The surface this nanobody covers is built mostly from helices of a 14-3-3 domain-containing protein. Aromatic and aliphatic side chains lie there among charged and polar ones, and a few loop residues complete the site. The binder meets it with all three CDRs and part of its framework.

The target sequence is: MDRTDLIQKAKLAEQAERYDDMADCMREVTEMGDICNNVLKLLDNYLITNSKNPESKVFYLKMKGDYYRYLAEVASGDNKSKTIENSQQAYQSAFDISKTEMEPTHPIRLGLALNFSVFFYEILNSPDKACELAKKAFDDAIAELDQLHEESYKDSTLIMQLLRDNLTLWTSDNAPEEGNAGEGEAGETEN

The starting binder is: QVQLQESGGGLVQAGGSLRLSCTTSGFTSSFYHDSWFRQAPGEEREFVGAIDSSDGSTDYADSVEGRFTISRDNAKNTFYLQMNSLKTEDTAVYYCARLDEIPRPRLDFVVELVWGQGTQVTVSS

Here is the predicted structure of the unmutated complex.
């Protein structure tokens, strides 16, 4: 199973709370956790500590934030709280470096902002912070569009589109809903 | 998905030199980080060095600094590990790896770690 499938399987394990087969679900969660911990070990022991280039350090710290976020999606109890703290710490460290060392249009800086905003929205349940971070990153990139490099143009504009899409989704989700605004069918009882 | 293939391993005497190649193929983003790792029998896989895709900056483990050099040839989609002044403790299976950021259509980007199959380097005394 390749790495992309394992990450998707971790997200499905969160949804698998609706499984009837608890033994298979718990084995899959354990296997995903082991894979994430092995990646985090390589990052902590080797890649982050040996990195001297700010771009590489941001890339590795973002990845650390991402993998702790994946662990948090399948964790419980006190382990979940510590995993969330580790994710936020890694993202924040990457974010602070990226703001001083990289241009706002850089794909790694934009991808970090995207994933950190998803962390605020999905893990911390902080939609206001998620939207603020995503909007700031998008607006800063828009203001410096003339600095886009030809080799990274497609990646940067794709991530900017994802930031905008998330903002649209999150502001519609957070808009006050009118009560039963669904299509009324008079006299129908719910099942 | 990117694929990686090592070549150039073999038997060499201590003090000698060897050059490993890692050829990449398939889809990749504009930003990736290439690295070499190695694994001796009974030990964990350990970092050897890395090269940045943007400006070619390199980082090395202390145990190989000054003896090993990583380089890249973008025209050939290949990066290299030049190993000089080899020691018997450099005997290991050497793996190339790429960290490649794969855009997903959902809410986030995924960083993928991809490994090659490994190539044996044996340094005899």
């Amino acid at each position: 199973m390749d790495r992309t499938d394992l990450i998707q399987k971790a997200k499905l394990a969160e949804q698998a709370e609706r499984y009837d087969d608890m033994a298979d679900c718990m084995r899959e969660v354990t296997e995903m956790g082991d894979i994430c911990n092995n990646v985090l070990k390589l990052l902590d022991n080797y890649l982050i500590t040996n990195s001297k280039n700010p771009e590489s350090k941001v890339f590795y710290l973002k990845m650390k934030g991402d993998y702790y976020r994946y662990l948090a999606e399948v964790a419980s109890g006190d382990n979940k709280s510590k995993t969330i703290e580790n994710s936020q710490q890694a993202y924040q460290s990457a974010f602070d470096i990226s703001k001083t060392e990289m241009e706002p249009t850089h794909p790694i800086r934009l991808g970090l902002a995207l994933n950190f905003s998803v962390f605020f929205y999905e893990i911390l349940n902080s939609p206001d912070k998620a939207c603020e971070l995503a909007k700031k990153a998008f607006d800063d990139a828009i203001a410096e569009l003339d600095q886009l490099h030809e080799e990274s143009y497609k990646d940067s504009t794709l991530i900017m589109q994802l930031l905008r899409d998330n903002l649209t989704l999150w502001t519609s989700d957070n808009a006050p809903e009118e009560g039963n605004a669904g299509e009324g069918e008079a006299g129908e009882t719910e099942n | 998905q990117v694929q990686l293939q090592e070549s150039g391993g073999g038997l060499v005497q201590a003090g000698g030199s060897l050059r490993l190649s890692c050829t990449t193929s398939g889809f990749t983003s504009s930003f990736y980080h290439d690295s070499w790792f190695r694994q001796a029998p009974g030990e964990e896989r350990e970092f050897v060095g890395a090269i940045d895709s943007s400006d070619g900056s390199t980082d090395y483990a202390d145990s190989v600094e000054g003896r090993f050099t990583i380089s890249r040839d973008n025209a050939k989609n290949t990066f290299y590990l030049q190993m000089n002044s080899l020691k018997t403790e450099d005997t290991a299976v050497y793996y190339c790896a790429r960290l490649d950021e794969i855009p997903r259509p959902r809410l986030d980007f995924v960083v993928e770690l991809v490994w090659g199959q490994g190539t044996q380097v044996t340094v005899s005394s």

Every structure and outcome here comes from computation, and none from experiment. Numbering runs sequentially along each chain and follows no antibody scheme. Target residues are called out as such, and all others belong to the binder. Each candidate is built on, and compared with, the best design so far, which we call the reference.

We begin with S29 in CDR1 and R106 in CDR3, neither in lasting contact with the target. How would S29T with R106S change the interaction?

Prediction: It likely wouldn't change it. T29 only grazes target D155 and S106 finds no stable partner, so little seems gained or lost. The starting binder remains the reference.

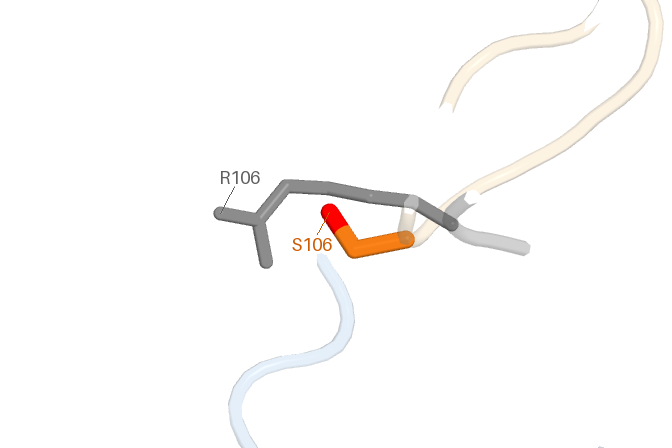
R106S is shown with the old side chain gray and the new one orange; target residues, blue in these close-ups, are too distant to appear here. Dashes in these pictures mark polar contacts in a single prediction; the text counts only contacts that most of the models share.

S30 in CDR1 hydrogen-bonds to target D155. Does S30L strengthen the binder's hold?

Prediction: No, modelled binding stays roughly where it was, and we keep serine. Leucine rests against target D155 and I159, so added packing may offset the lost hydrogen bond.

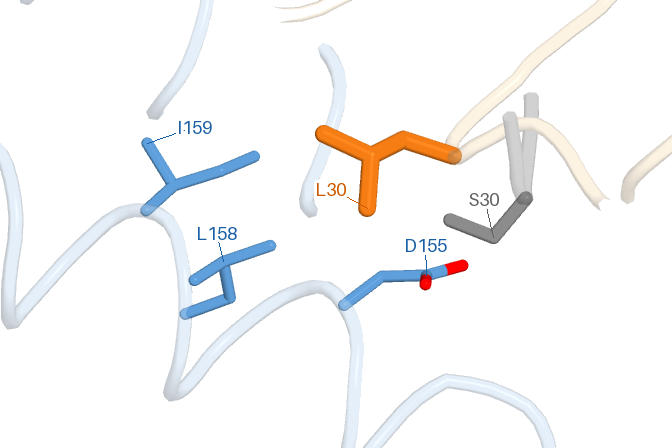
S30L is shown by target D155, L158 and I159, with the old binder laid onto the new pose.

F31 in CDR1 lies against target H106, P107, I108 and S152, while D52 in CDR2 sits near the similarly charged target E55. Does F31N with D52F make the association less stable?

Prediction: No, computed stability is about the same, and the reference stands. N31 only brushes target F59, I108 and D155, whereas F52 settles against target E55, F59 and I108. The two mutations could each be neutral, or they could cancel.

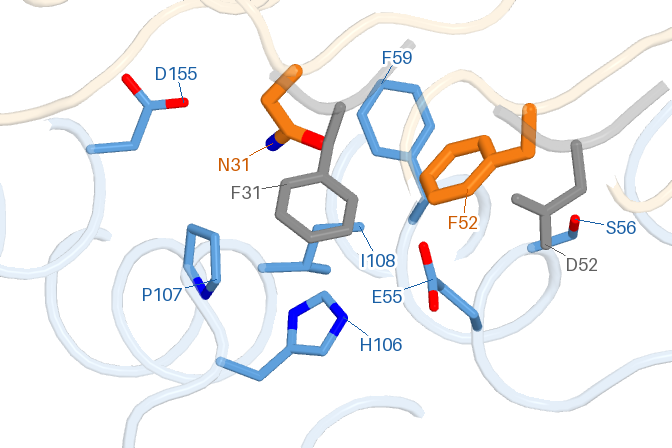
F31N and D52F are shown among target E55, S56, F59, H106, P107, I108 and D155.

In CDR3, L107 touches target N166 and bonds to it through the backbone. F109 contacts target L114, I159 and L162, with its backbone bonded to target N115. How would L107G with F109L change the interaction?

Prediction: It is expected to strengthen it greatly, and this candidate becomes the reference. Both backbone hydrogen bonds survive, and L109 still meets target L114 and I159. Leucine may fit this hydrophobic patch more comfortably, or glycine may let the loop relax, but we cannot credit either alone.

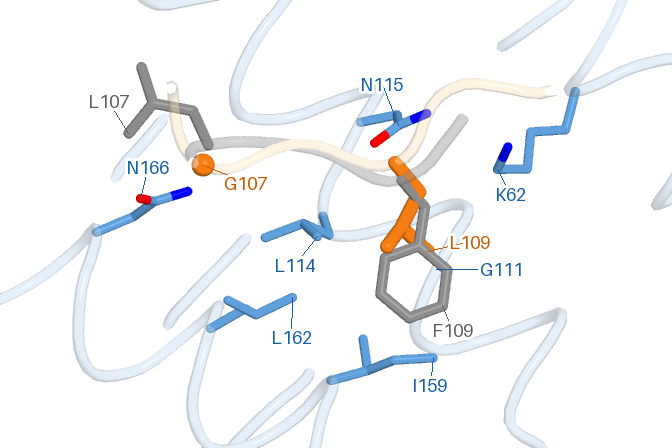
L107G and F109L are shown with target K62, G111, L114, N115, I159, L162 and N166.

The binder's D55, in CDR2, puts a negative charge close to the target's E55. Does D55S tighten the hold?

Prediction: Yes, it strengthens predicted binding, and we carry it forward. S55 hydrogen-bonds to that glutamate. The likely benefit is that a repelling carboxylate gives way to a neutral hydroxyl able to donate a bond.

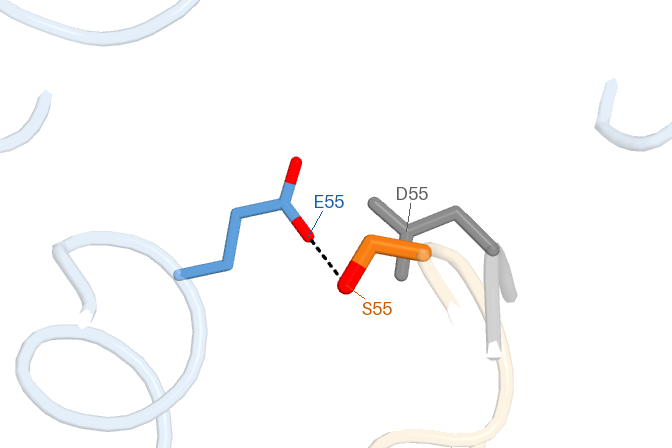
D55S is shown beside target E55.

In the current reference, R106 forms salt bridges with target E73 and E122, but also lies near the positive target R69. Does R106H destabilize the association?

Prediction: No, expected stability is about the same, so arginine stays. H106 has no persistent contact, and D108 leaves target V118. Losing attraction and repulsion together may leave the balance unchanged.

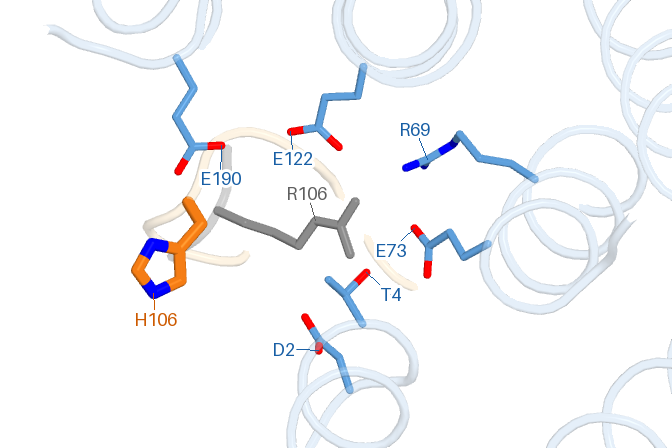
R106H is shown with target D2, T4, R69, E73, E122 and E190.

E101 in CDR3 leans on target F59 and forms a salt bridge with target K62. What would E101D do to the interaction?

Prediction: It would weaken the modelled interaction, so we keep glutamate. D101 retains the bridge, but no longer reaches target F59 and sits near the acidic target D66. Elsewhere, F37 and R45 lose contacts with target Y46, and D59 loses its bond to target N53. Glutamate's extra methylene probably supplies packing while placing the charge better.

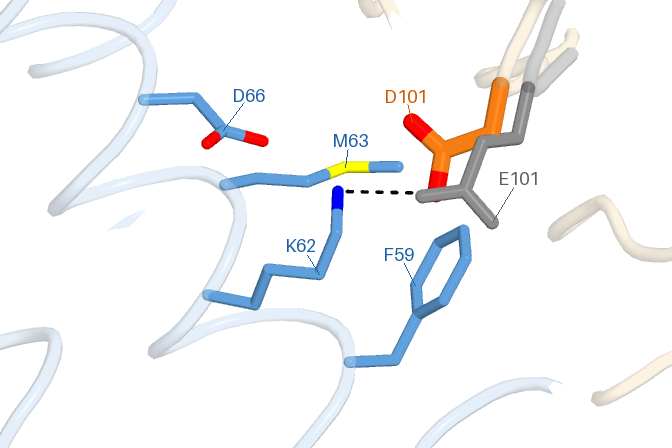
E101D is shown with target F59, K62, M63 and D66.

Back in CDR1, F31 now rests on target I108 and D155. Does F31N by itself strengthen the binder's hold?

Prediction: Yes, computed binding is stronger, and N31 joins the reference. It only skims target F59, P107, D155 and I159, and D108 loses contact with target V118, so the contacts do not readily explain the gain. The earlier neutral result with F31N may reflect its pairing with D52F or the different background.

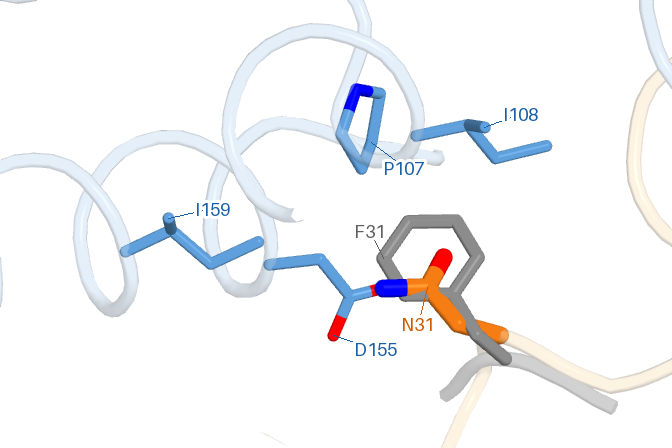
F31N is shown with target P107, I108, D155 and I159.

D52 still sits near the negative charge of target E55. Does D52L make the complex less stable?

Prediction: No, predicted stability is much the same, and the reference is unchanged. Leucine lies against target E55 and I108, and D59 gains a hydrogen bond to target S56. However, H33 loses its packing against target S56, as does S57 against target N53. Those shifts may cancel the relief from repulsion.

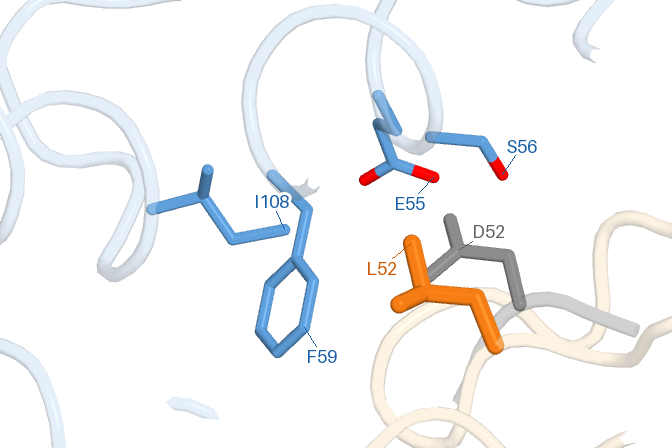
D52L is shown with target E55, S56, F59 and I108.

L109 nestles against target G111, L114 and I159, with its backbone bonded to target N115. How would L109I alter the interaction?

Prediction: It is expected to weaken it, so leucine stays. I109 contacts target L114, I159 and L162, and its backbone bonds to target K62 and N115. But the contact with target G111 disappears, along with the salt bridge from E101 to target K62. Branching next to the backbone may shift the loop enough to disturb that pairing.

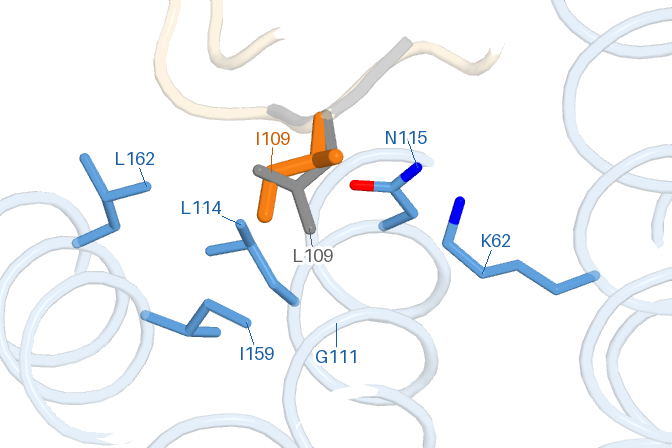
L109I is shown with target K62, G111, L114, N115, I159 and L162.

P103 in CDR3 makes only glancing contact with target L158 and L162. Does P103F improve the binder's grip?

Prediction: No, modelled binding gets weaker, and we keep proline. The ring does lie against target L158, I159 and L162. Meanwhile D52 presses against target E55, and S55 loses its hydrogen bond to that residue. Accommodating a bulky ring may therefore cost more elsewhere than it earns locally.

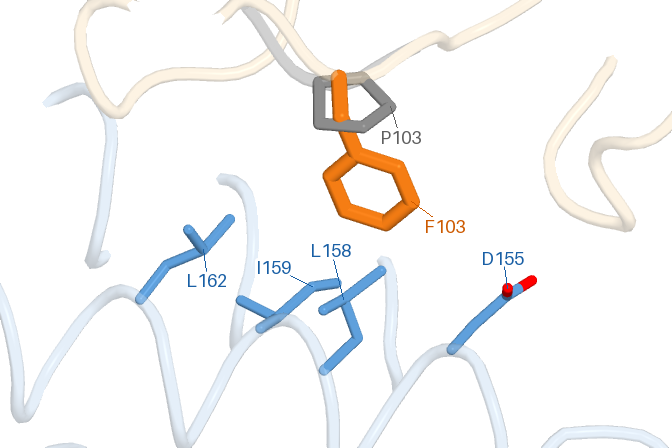
P103F is shown with target D155, L158, I159 and L162.

L99 in CDR3 sits on the hydrophobic cluster of target F59, Y60 and M63. Does L99I make the association less stable?

Prediction: Yes, the computed association becomes less stable, and the reference stands. Isoleucine touches the same residues, but V111 leaves target F59, V110 leaves target Y70, and S54 loses its bond to target E55. D52 meets target E55 and E101 nears target D66, both like-charge encounters, although R104 gains a salt bridge with target D2. The altered branching probably changes how the binder seats.

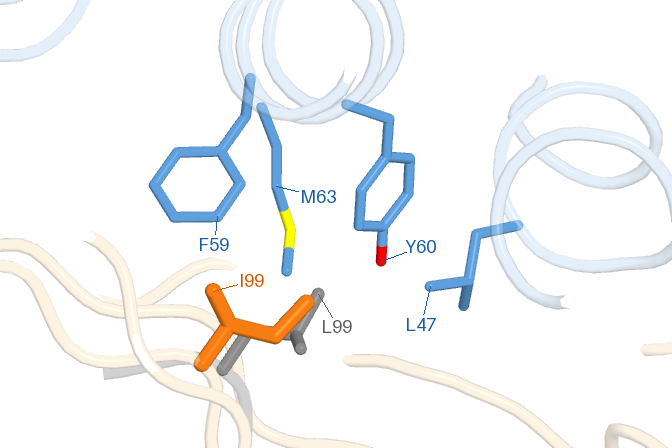
L99I is shown with target L47, F59, Y60 and M63.

The reference thus keeps L99 on that cluster, and its D108 forms a salt bridge with target R69. How would L99I with D108S change the interaction?

Prediction: It would weaken predicted binding, so neither is kept. I99 holds the same neighbours, while S108 gives up the bridge and touches target V118. R106 moves away from target R69 and E73, and V110 from target Y70. New contacts by D52, P103 and V111 apparently do not compensate. Since L99I is unfavorable alone, we cannot tell what D108S costs.

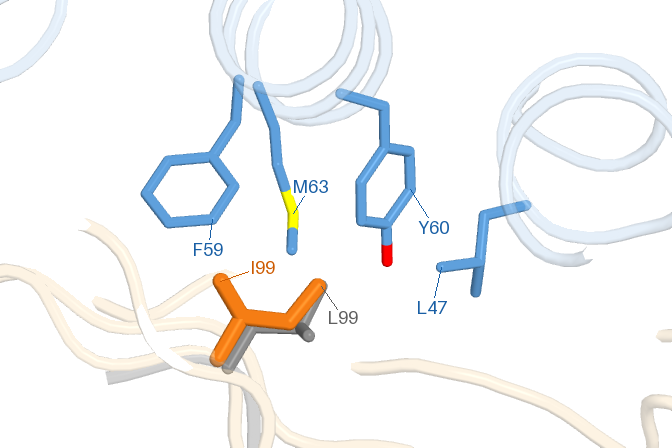
L99I is shown in this paired candidate with target L47, F59, Y60 and M63.

Consider two like-charge pairs: D52 near target E55, and R104 in CDR3 near target R69. Does D52A with R104G strengthen the hold?

Prediction: Yes, modelled binding strengthens, and both enter the reference. G104 has no lasting target contact. A52 and H33 rest against target E55, which now accepts backbone hydrogen bonds from S54 and S55. The earlier S54 bond to it is lost, as is the V110 contact with target Y70. Reduced repulsion is a plausible reason, but removing the charge with D52L brings no gain, so alanine's small size or the change at 104 may matter.

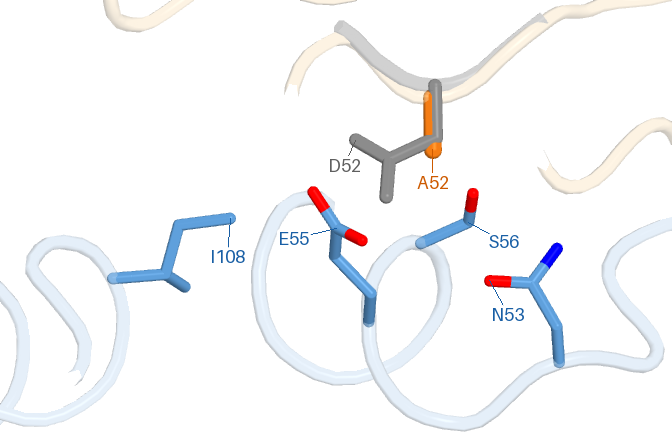
D52A is shown with target N53, E55, S56 and I108.

T58 in CDR2 just brushes target N53. Does T58Q loosen the association?

Prediction: No, expected stability is about the same, and threonine stays. Glutamine finds no regular partner, and N31 slips off target D155. The side chain at 58 seems to contribute little.

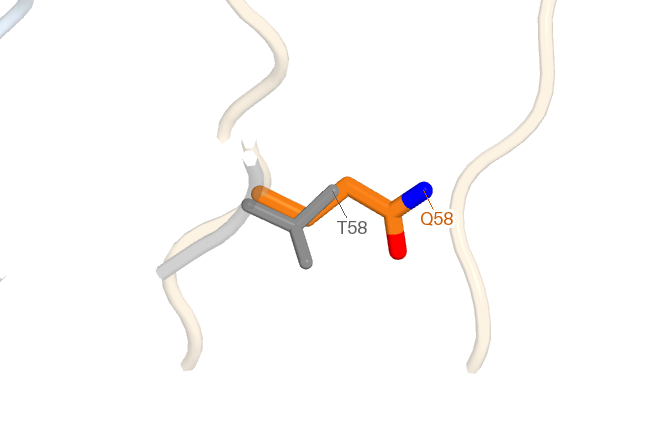
T58Q is shown with no target residue near enough to draw.

P103 now only grazes target L158. How would P103I affect the interaction?

Prediction: It likely wouldn't change it, and proline remains. Isoleucine makes fuller contact with target L158, while N31 loses its contact with target D155. It may be easier to accommodate than phenylalanine, but extra packing here brings no evident reward.

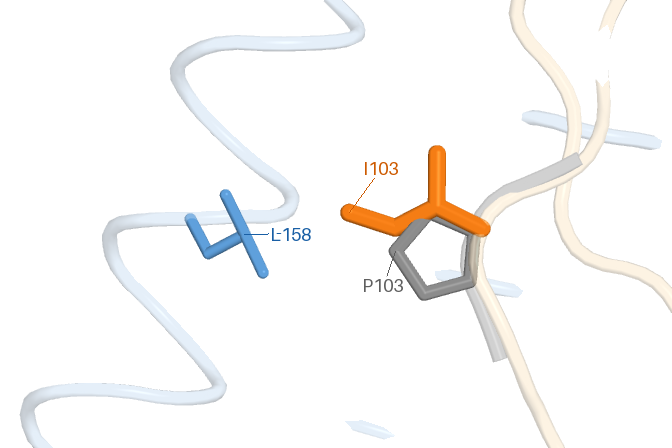
P103I is shown beside target L158.

S53 in CDR2 lightly touches target E55. V111 in CDR3 lies against target F59 and M63, with its backbone bonded to target Y67. Does S53R with V111L strengthen the binder's hold?

Prediction: No, computed binding gets far weaker, and neither is kept. R53 gains a salt bridge with target D155 and a backbone bond to target E55, but S30 and N31 lose their contacts with the former, and H33 with the latter. L111 keeps its hydrophobic neighbours but loses the bond to target Y67, and E101 nears target D66. Arginine may displace CDR1, or the longer leucine may shift CDR3; the pair does not separate these possibilities.

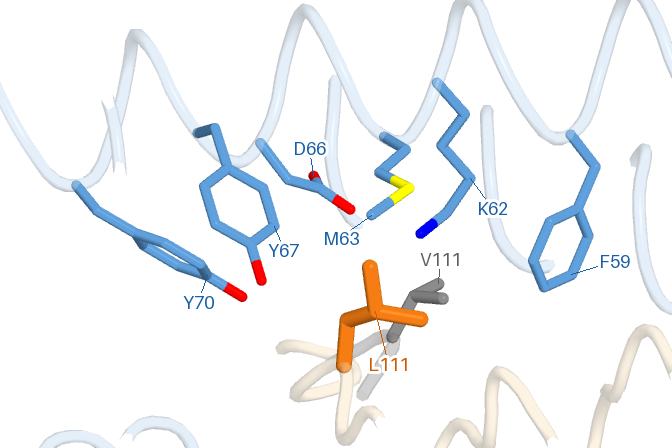
V111L is shown with target F59, K62, M63, D66, Y67 and Y70.

The best design of the series carries F31N, D52A, D55S, R104G, L107G and F109L. It ranks far above the start, and its interface is predicted with confidence.

Its sequence is: QVQLQESGGGLVQAGGSLRLSCTTSGFTSSNYHDSWFRQAPGEEREFVGAIASSSGSTDYADSVEGRFTISRDNAKNTFYLQMNSLKTEDTAVYYCARLDEIPGPRGDLVVELVWGQGTQVTVSS

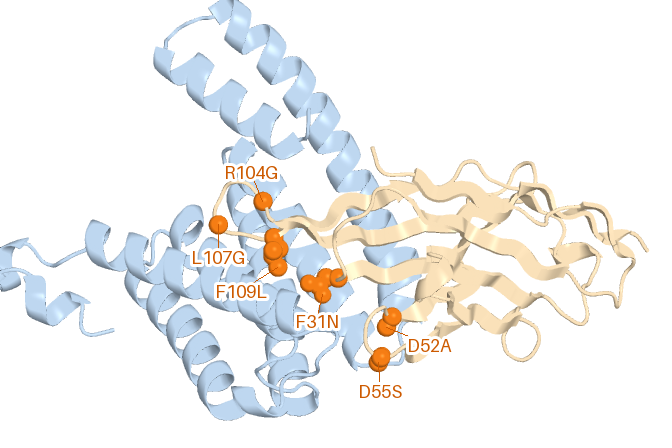
The whole final complex is shown with the target pale blue, the binder pale orange and the side chains that differ from the start as orange spheres.

So what does this target want from a binder? The predictions favor hydrophobic side chains of a particular shape in CDR3: leucine at 99 on target F59, Y60 and M63, and leucine at 109 on target L114 and I159. Isoleucine does worse at both. They also favor glutamate over aspartate at 101, where it reaches both F59 and K62 of the target. The best design retains V111, the salt bridge from D108 to target R69, and backbone bonds from 107, 109 and 111 to target N166, N115 and Y67. H33 and D59 add polar contacts, and framework F37, F47 and W115 cover the patch around target L42, Y46 and L47, though no candidate tests these residues.

Around target E55, the predictions favor small, uncharged residues: serine at 55 and, less certainly, alanine at 52. That alanine and the glycines at 104 and 107 are supported only as members of pairs. Near target D155, asparagine is preferred to phenylalanine at 31. The predictions argue against an aromatic ring at 103, against combining R53 with L111, and against assuming that a new contact helps before checking what it displaces.